# Redesigning a Two-Helix Minibinder for a CheX-like Domain

The target is the chemotaxis phosphatase CheX-like domain-containing protein from Candidatus Wallbacteria.

Target sequence: MIDIKNINAILKAAAVEAIDAISYGRSGIDFASPSAVSSGSAGSDAGVVCIAISVEVPVNLKFSLKATRGLMISIAAAALETAENKIGADEYMDTGAEILNIAAGTCTKKILTGNFSLKLGLPEKNKDWSESGLNILTQCRFARDADDYIIFTIYAP

Starting binder sequence: MKIIKELLEIQKDLFKLKMFVKKIKKELDDDDKSSDKDRPIVKEMLDELESMKRLLNKIRFELR

The predicted pose of the binder on its target:
Amino acid sequence: MIDIKNINAILKAAAVEAIDAISYGRSGIDFASPSAVSSGSAGSDAGVVCIAISVEVPVNLKFSLKATRGLMISIAAAALETAENKIGADEYMDTGAEILNIAAGTCTKKILTGNFSLKLGLPEKNKDWSESGLNILTQCRFARDADDYIIFTIYAP
Amino acid sequence: MKIIKELLEIQKDLFKLKMFVKKIKKELDDDDKSSDKDRPIVKEMLDELESMKRLLNKIRFELR
């Protein structure tokens, strides 16, 4: 049973926890002012990082993270305690995947009822997946400024 | 509650260690003078870190 009434709040809380944990609270994101989600782009974009992960057990759910590259670089630099100019695609993509892994695990435990084991699939990055044909169950968007944002999405099974 | 927070700290430390080992691997791959015996060791370290991450995810889930 998925509790639709609370699912957005659960996603927001899980996303905040994951970002703060990885960045040591130094993401620059204003979590107090979540914005209404507007589609920046569907699928891959040169300036946007797209990562998805599936929950394979107990139910087939999919989560995605979309973020501007600049924001992901900043978060990765904070996480790895290094300068932004040392952050390449390997670093910011793996940082995004780790954030999504943490958030998906937390969300799934809170939105599903019952006693079950959790199994997460491998991260699918940029060109390896498409949002096409998926029904959005809920989304949340956070912004650092006008140019930098991060969006978390849960898709219906 | 405090145990779940400590497990997240361990997960963060494992992530940082994995990224450090990947950086070493990239430097070995870029260096013509690198030792061939060092590359299998670095690969094995990455495999072990990934196994530890999967186990930590299972523990985090089962404790909640």

Every structure and every binding effect described here is inferred by computation; none has been observed in an experiment.

## 1. Position 60

Problem: The template is the starting design. In the binder's second helix, change arginine 60 to asparagine. What does trading a long, charged side chain for a short, neutral one do?

Solution: The mutant is predicted to bind about as well as the template, which stays as it is. Neither version is placed on the target with confidence, so there are no reliable contacts with which to explain the result.

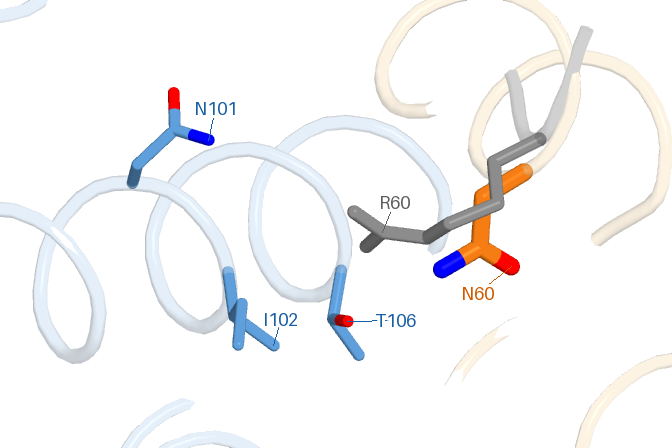
Arginine 60 to asparagine, with the old side chain in gray, the new one in orange and the target's Asn101, Ile102 and Thr106 in blue. In every panel, a dashed line is a polar contact in that particular model; the description keeps to bonds found in a majority of the models.

## 2. Positions 12 and 15

Problem: Two changes fall in the binder's first helix: lysine 12 to threonine and phenylalanine 15 to asparagine. How does the pair fare?

Solution: This mutant is predicted to bind worse, and the template is kept. Again the modelled placement is too uncertain to read contacts from. Losing a large aromatic side chain may hurt, but the two changes came together and neither can be blamed alone.

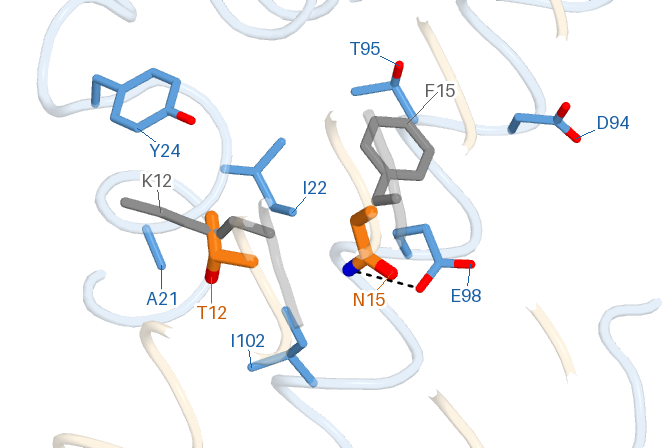
Lysine 12 to threonine and phenylalanine 15 to asparagine, near the target's Ala21, Ile22, Tyr24, Asp94, Thr95, Glu98 and Ile102.

## 3. Positions 40 and 60

Problem: In the second helix, change proline 40 to alanine and arginine 60 to isoleucine. What happens when both are made at once?

Solution: The mutant is predicted to bind better and becomes the new template, carrying Ala40 and Ile60. The binder is now placed confidently enough for contacts to be read, yet neither new residue keeps a lasting contact with the target. The contacts therefore don't explain the gain, and it can't be divided between the two changes.

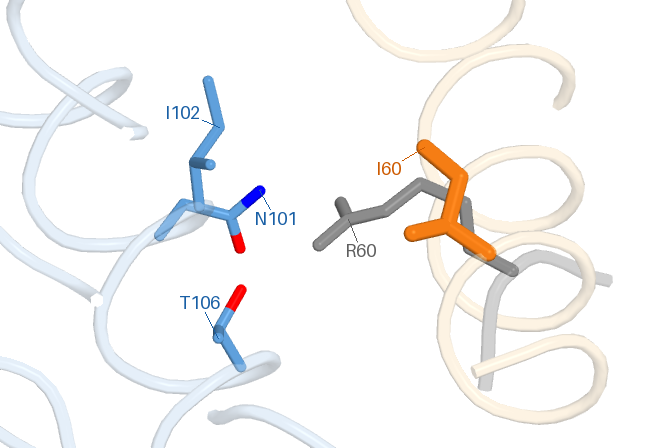
Arginine 60 to isoleucine, with the target's Asn101, Ile102 and Thr106.

## 4. Position 19

Problem: Methionine 19, in the first helix, packs against the target's Leu80, Glu91 and Asp94. Change methionine 19 to isoleucine. Does the branched side chain serve as well?

Solution: It is predicted to bind about equally well, so the template stands. Ile19 still packs against Leu80 and Asp94 but loses Glu91. Nearby, the binder's Lys12 gains a hydrogen bond to the backbone of the target's Ala21, while Lys16 exchanges its packing on Leu80 for a hydrogen bond to Tyr24. These small gains and losses may roughly cancel.

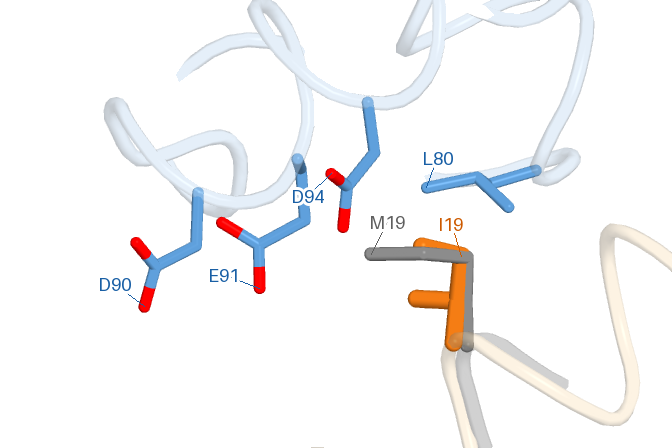
Methionine 19 to isoleucine, beside the target's Leu80, Asp90, Glu91 and Asp94.

## 5. Position 57

Problem: Asparagine 57, in the second helix, hydrogen-bonds to the target's Asn101. Change asparagine 57 to leucine, which cannot make that bond with its side chain. What is the net effect?

Solution: The mutant is predicted to bind better, and Leu57 joins the template. The hydrogen bond goes, and Leu57 itself only grazes Asn101 and Ile102. Elsewhere, the binder's Leu8 now packs on Ile102, Gln11 trades packing on Ile102 for a hydrogen bond to Glu98, and Lys18 forms a salt bridge with Asp94; Phe61 loses a backbone hydrogen bond to Lys109. A nonpolar side chain probably suits the neighborhood of Ile102 better than a polar one.

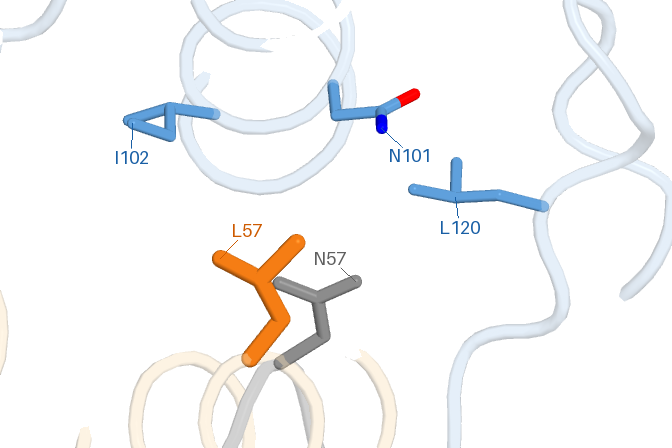
Asparagine 57 to leucine, near the target's Asn101, Ile102 and Leu120.

## 6. Position 15

Problem: Phenylalanine 15 packs against the target's Leu80, Asp94, Thr95 and Glu98. Change phenylalanine 15 to tyrosine, which adds one hydroxyl group. Is the extra polarity useful?

Solution: The change is predicted to make binding worse, and Phe15 remains in the template. Tyr15 keeps all the packing and adds hydrogen bonds to Thr95, to both its backbone and its side chain, but the binder's Lys18 loses its salt bridge with Asp94. The new hydrogen bonds apparently don't repay the cost of placing a polar group here.

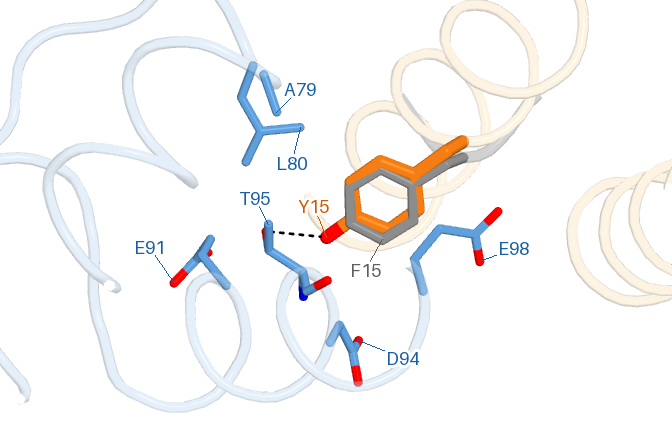
Phenylalanine 15 to tyrosine, among the target's Ala79, Leu80, Glu91, Asp94, Thr95 and Glu98.

## 7. Positions 58 and 61

Problem: Two more changes fall in the second helix: lysine 58 to arginine and phenylalanine 61 to tryptophan. Lys58 has no lasting target contact, while Phe61 packs on Gly105, Lys109 and Leu118. Does a larger aromatic help?

Solution: The pair is predicted to bind neither better nor worse, and the template is unchanged. Arg58 is as idle as Lys58. Trp61 keeps Phe61's contacts and reaches Leu120 as well, and Leu57 now packs on Ile102. Against that, Leu8 leaves Ile102, and the binder's Arg64 loses its hydrogen bond to Thr106 and its packing on Lys109. The added surface may simply be offset by these losses.

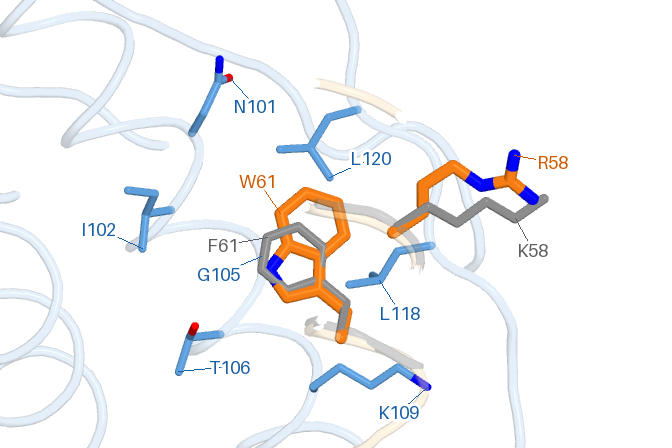
Lysine 58 to arginine and phenylalanine 61 to tryptophan, with the target's Asn101, Ile102, Gly105, Thr106, Lys109, Leu118 and Leu120.

## 8. Position 23

Problem: Lysine 23, in the first helix, has no lasting contact with the target. Change lysine 23 to arginine, keeping the positive charge. Does anything come of it?

Solution: Predicted binding is essentially level, so Lys23 stays. Arg23 does form a salt bridge with the target's Glu91, but one more charge pair seems to add little here.

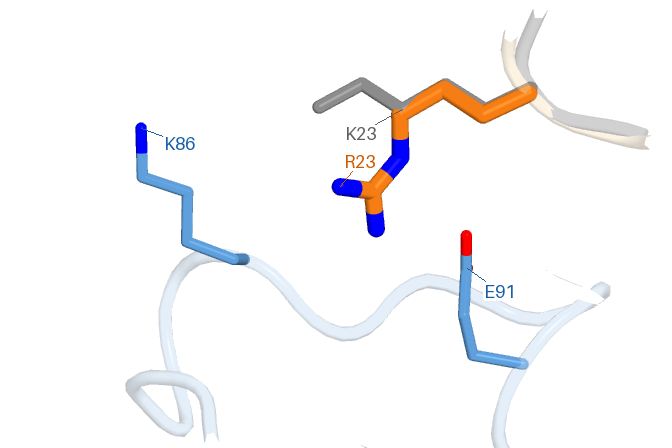
Lysine 23 to arginine, close to the target's Lys86 and Glu91.

## 9. Position 19 again

Problem: Change methionine 19 to leucine, another nonpolar side chain of similar size. Is it an equal substitute?

Solution: No: this mutant is predicted to bind worse, and Met19 is retained. Leu19 packs on Leu80 and Asp94 but not Glu91. Ile19 lost the same contact without a penalty, so that loss alone is a poor explanation. Here the binder's Phe15 also stops packing on Leu80, which may matter more, even though Phe61 gains packing on Leu120.

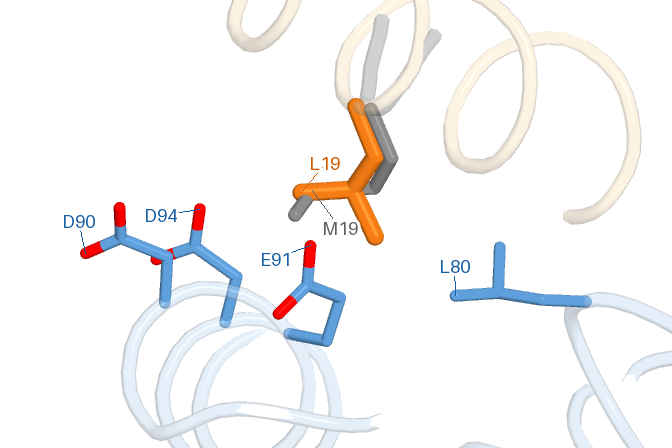
Methionine 19 to leucine, beside the target's Leu80, Asp90, Glu91 and Asp94.

## 10. Positions 12 and 19

Problem: In the template, Lys12 packs on the target's Ile22 and Tyr24 and hydrogen-bonds to Tyr24. Change lysine 12 to tyrosine and methionine 19 to histidine. What do two ring-bearing side chains do?

Solution: Together they are predicted to bind worse, and neither is carried forward. Tyr12 packs on Ala21, Ile22, Glu98 and Ile102 but gives up Tyr24 altogether. His19 keeps Leu80 and Glu91 and loses Asp94, while Lys18 loses its salt bridge with Asp94. Phe15 gains packing on Ile22, and Leu57 on Ile102. More packing does not rescue the mutant, and the fault can't be assigned to either change.

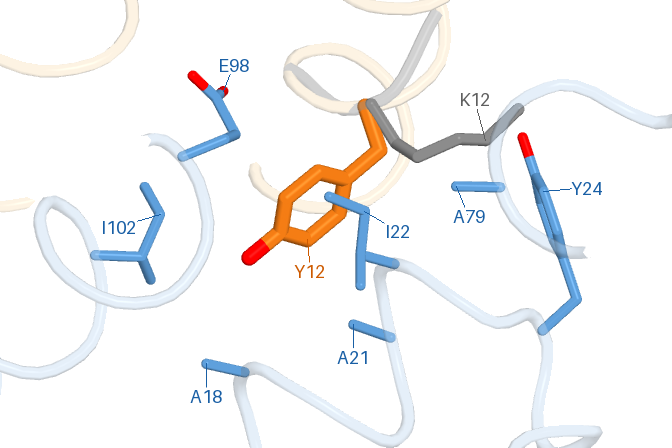
Lysine 12 to tyrosine, with the target's Ala18, Ala21, Ile22, Tyr24, Ala79, Glu98 and Ile102.

## 11. Position 12 alone

Problem: Now change lysine 12 to alanine, removing both the charge and most of the side chain. How does the template respond?

Solution: This mutant is predicted to bind far better and becomes the template, with Ala12 in place. Ala12 still packs on Ile22 and Tyr24. The lysine side chain's hydrogen bond to Tyr24 is gone, but the backbones of Ala12 and its neighbor Asp13 now each hydrogen-bond to Tyr24. A small, nonpolar residue likely fits beside Ile22 without burying a charge.

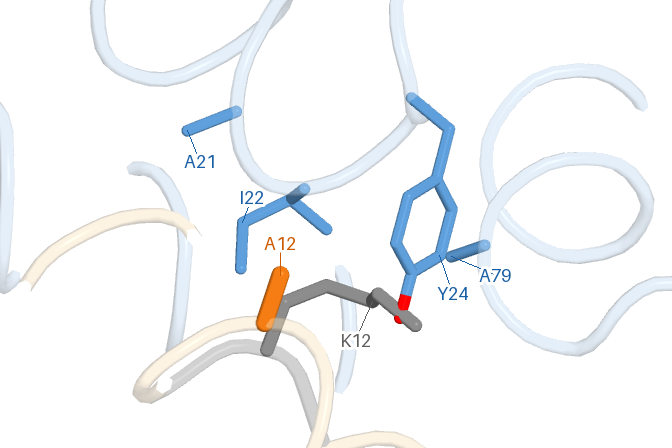
Lysine 12 to alanine, near the target's Ala21, Ile22, Tyr24 and Ala79.

## 12. Position 51

Problem: Serine 51 lies in the second helix. Change serine 51 to glycine. Does the interface notice?

Solution: The mutant is predicted to bind about the same, and the template keeps Ser51. Neither residue holds a lasting contact with the target, which fits the lack of effect.

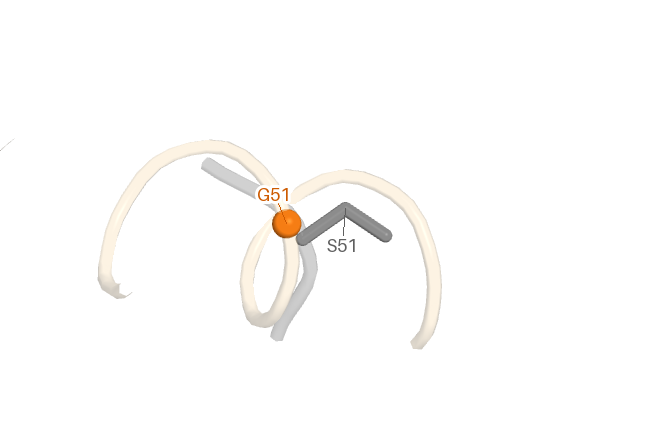
Serine 51 to glycine, with no target residue close enough to be drawn.

## 13. Position 23 again

Problem: Repeat the change of lysine 23 to arginine, this time with Ala12 in the template. Does the new background alter the answer?

Solution: Predicted binding again hardly moves, and Lys23 stays. Arg23 only brushes the target's Lys86 and Glu91, without the salt bridge seen before. With a positive and a negative neighbor, its charge may gain little overall.

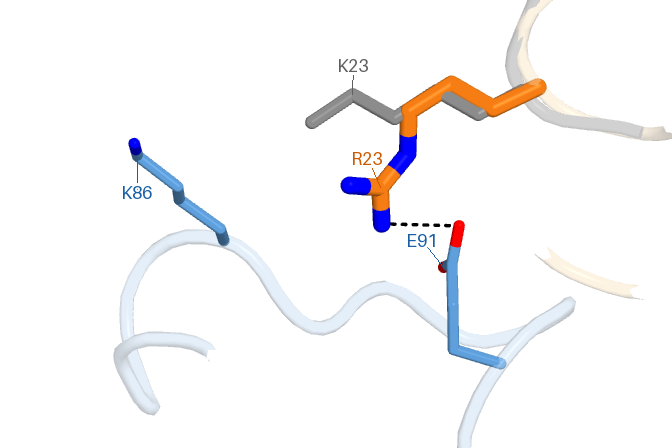
Lysine 23 to arginine in the newer template, close to the target's Lys86 and Glu91.

## 14. Position 26

Problem: Lysine 26, in the first helix, forms a salt bridge with the target's Asp90. Change lysine 26 to arginine. Is arginine the better partner?

Solution: It is predicted to be an even trade, so the template is not altered. Arg26 keeps the salt bridge with Asp90 and adds one with Glu91. Either positive side chain seems to satisfy this acidic patch.

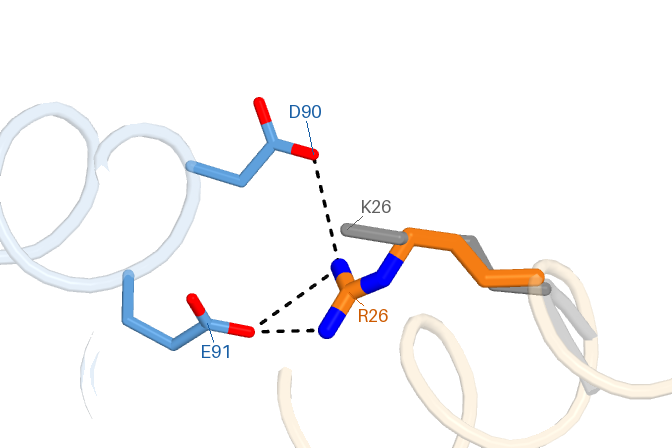
Lysine 26 to arginine, facing the target's Asp90 and Glu91.

## 15. Position 21

Problem: Valine 21, in the first helix, has no lasting target contact. Change valine 21 to tyrosine. Can a bigger side chain find one?

Solution: It does not, and the mutant is predicted to bind on a par with the template, which keeps Val21. The only recorded difference is that the binder's Arg64 stops packing on Lys109, apparently at little cost.

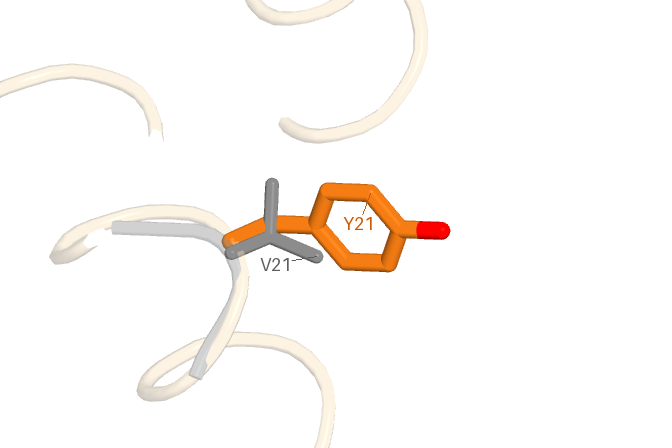
Valine 21 to tyrosine, with no target residue close enough to be drawn.

## 16. Positions 13 and 55

Problem: Aspartate 13, in the first helix, hydrogen-bonds to the target's Tyr24 through both its backbone and its side chain. Leu55, in the second, has no lasting contact. Change aspartate 13 to glutamate and leucine 55 to threonine. Do they matter?

Solution: The pair is predicted to bind about equally well, and neither change is adopted. Glu13 keeps the side-chain hydrogen bond and packs on Tyr24, but loses the backbone one. Thr55 is as detached as Leu55. Both acids can evidently engage Tyr24.

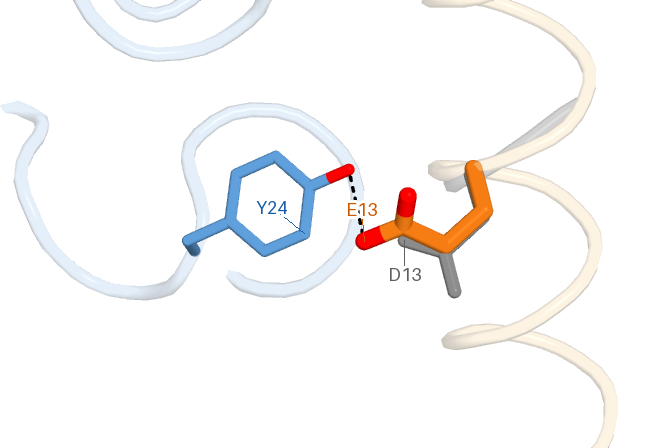
Aspartate 13 to glutamate, beside the target's Tyr24.

## The resulting design

The best design is the template from problem 11: the starting binder with Ala12, Ala40, Leu57 and Ile60. It is predicted to bind far better than the start, through a confidently modelled interface.

Final binder sequence: MKIIKELLEIQADLFKLKMFVKKIKKELDDDDKSSDKDRAIVKEMLDELESMKRLLLKIIFELR

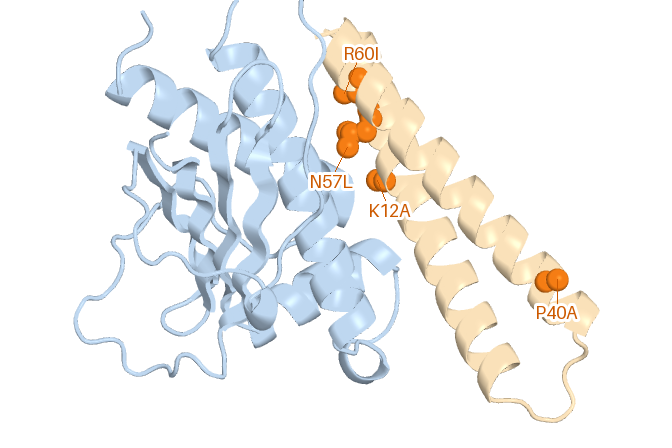
The whole final complex, with the target in pale blue, the binder in pale orange and the side chains that differ from the start as orange spheres.

## What this target wants from a binder

The predictions favor a first helix that carries most of the interface. Position 12 wants something small and nonpolar beside the target's Ile22 and Tyr24: alanine is strongly favored over lysine, while threonine and tyrosine did poorly, though each came with a second change. Position 15 wants phenylalanine against Leu80, Asp94, Thr95 and Glu98; even tyrosine's hydroxyl is disfavored. Position 19 suits methionine, tolerates isoleucine and disfavors leucine.

Around this core, the target's acidic residues call for positive charge. Lys18 and Lys22 pair with Asp94, Lys16 with Glu81, Lys26 with Asp90 and Lys53 with Glu98. Only position 26 was tested among these, and arginine did as well as lysine. At position 13, an acid can hydrogen-bond to Tyr24.

On the second helix, leucine is preferred to asparagine at 57, and an aromatic at 61 packs on Ile102, Gly105, Lys109 and Leu118. Ile60 helped only in company with Ala40, so its own share is unknown.

The predictions advise against polar groups at 15, against bulk or charge at 12, and against counting new contacts as gains in themselves. Arg64 also deserves caution: it pairs with Glu17 but sits near the like-charged Lys110.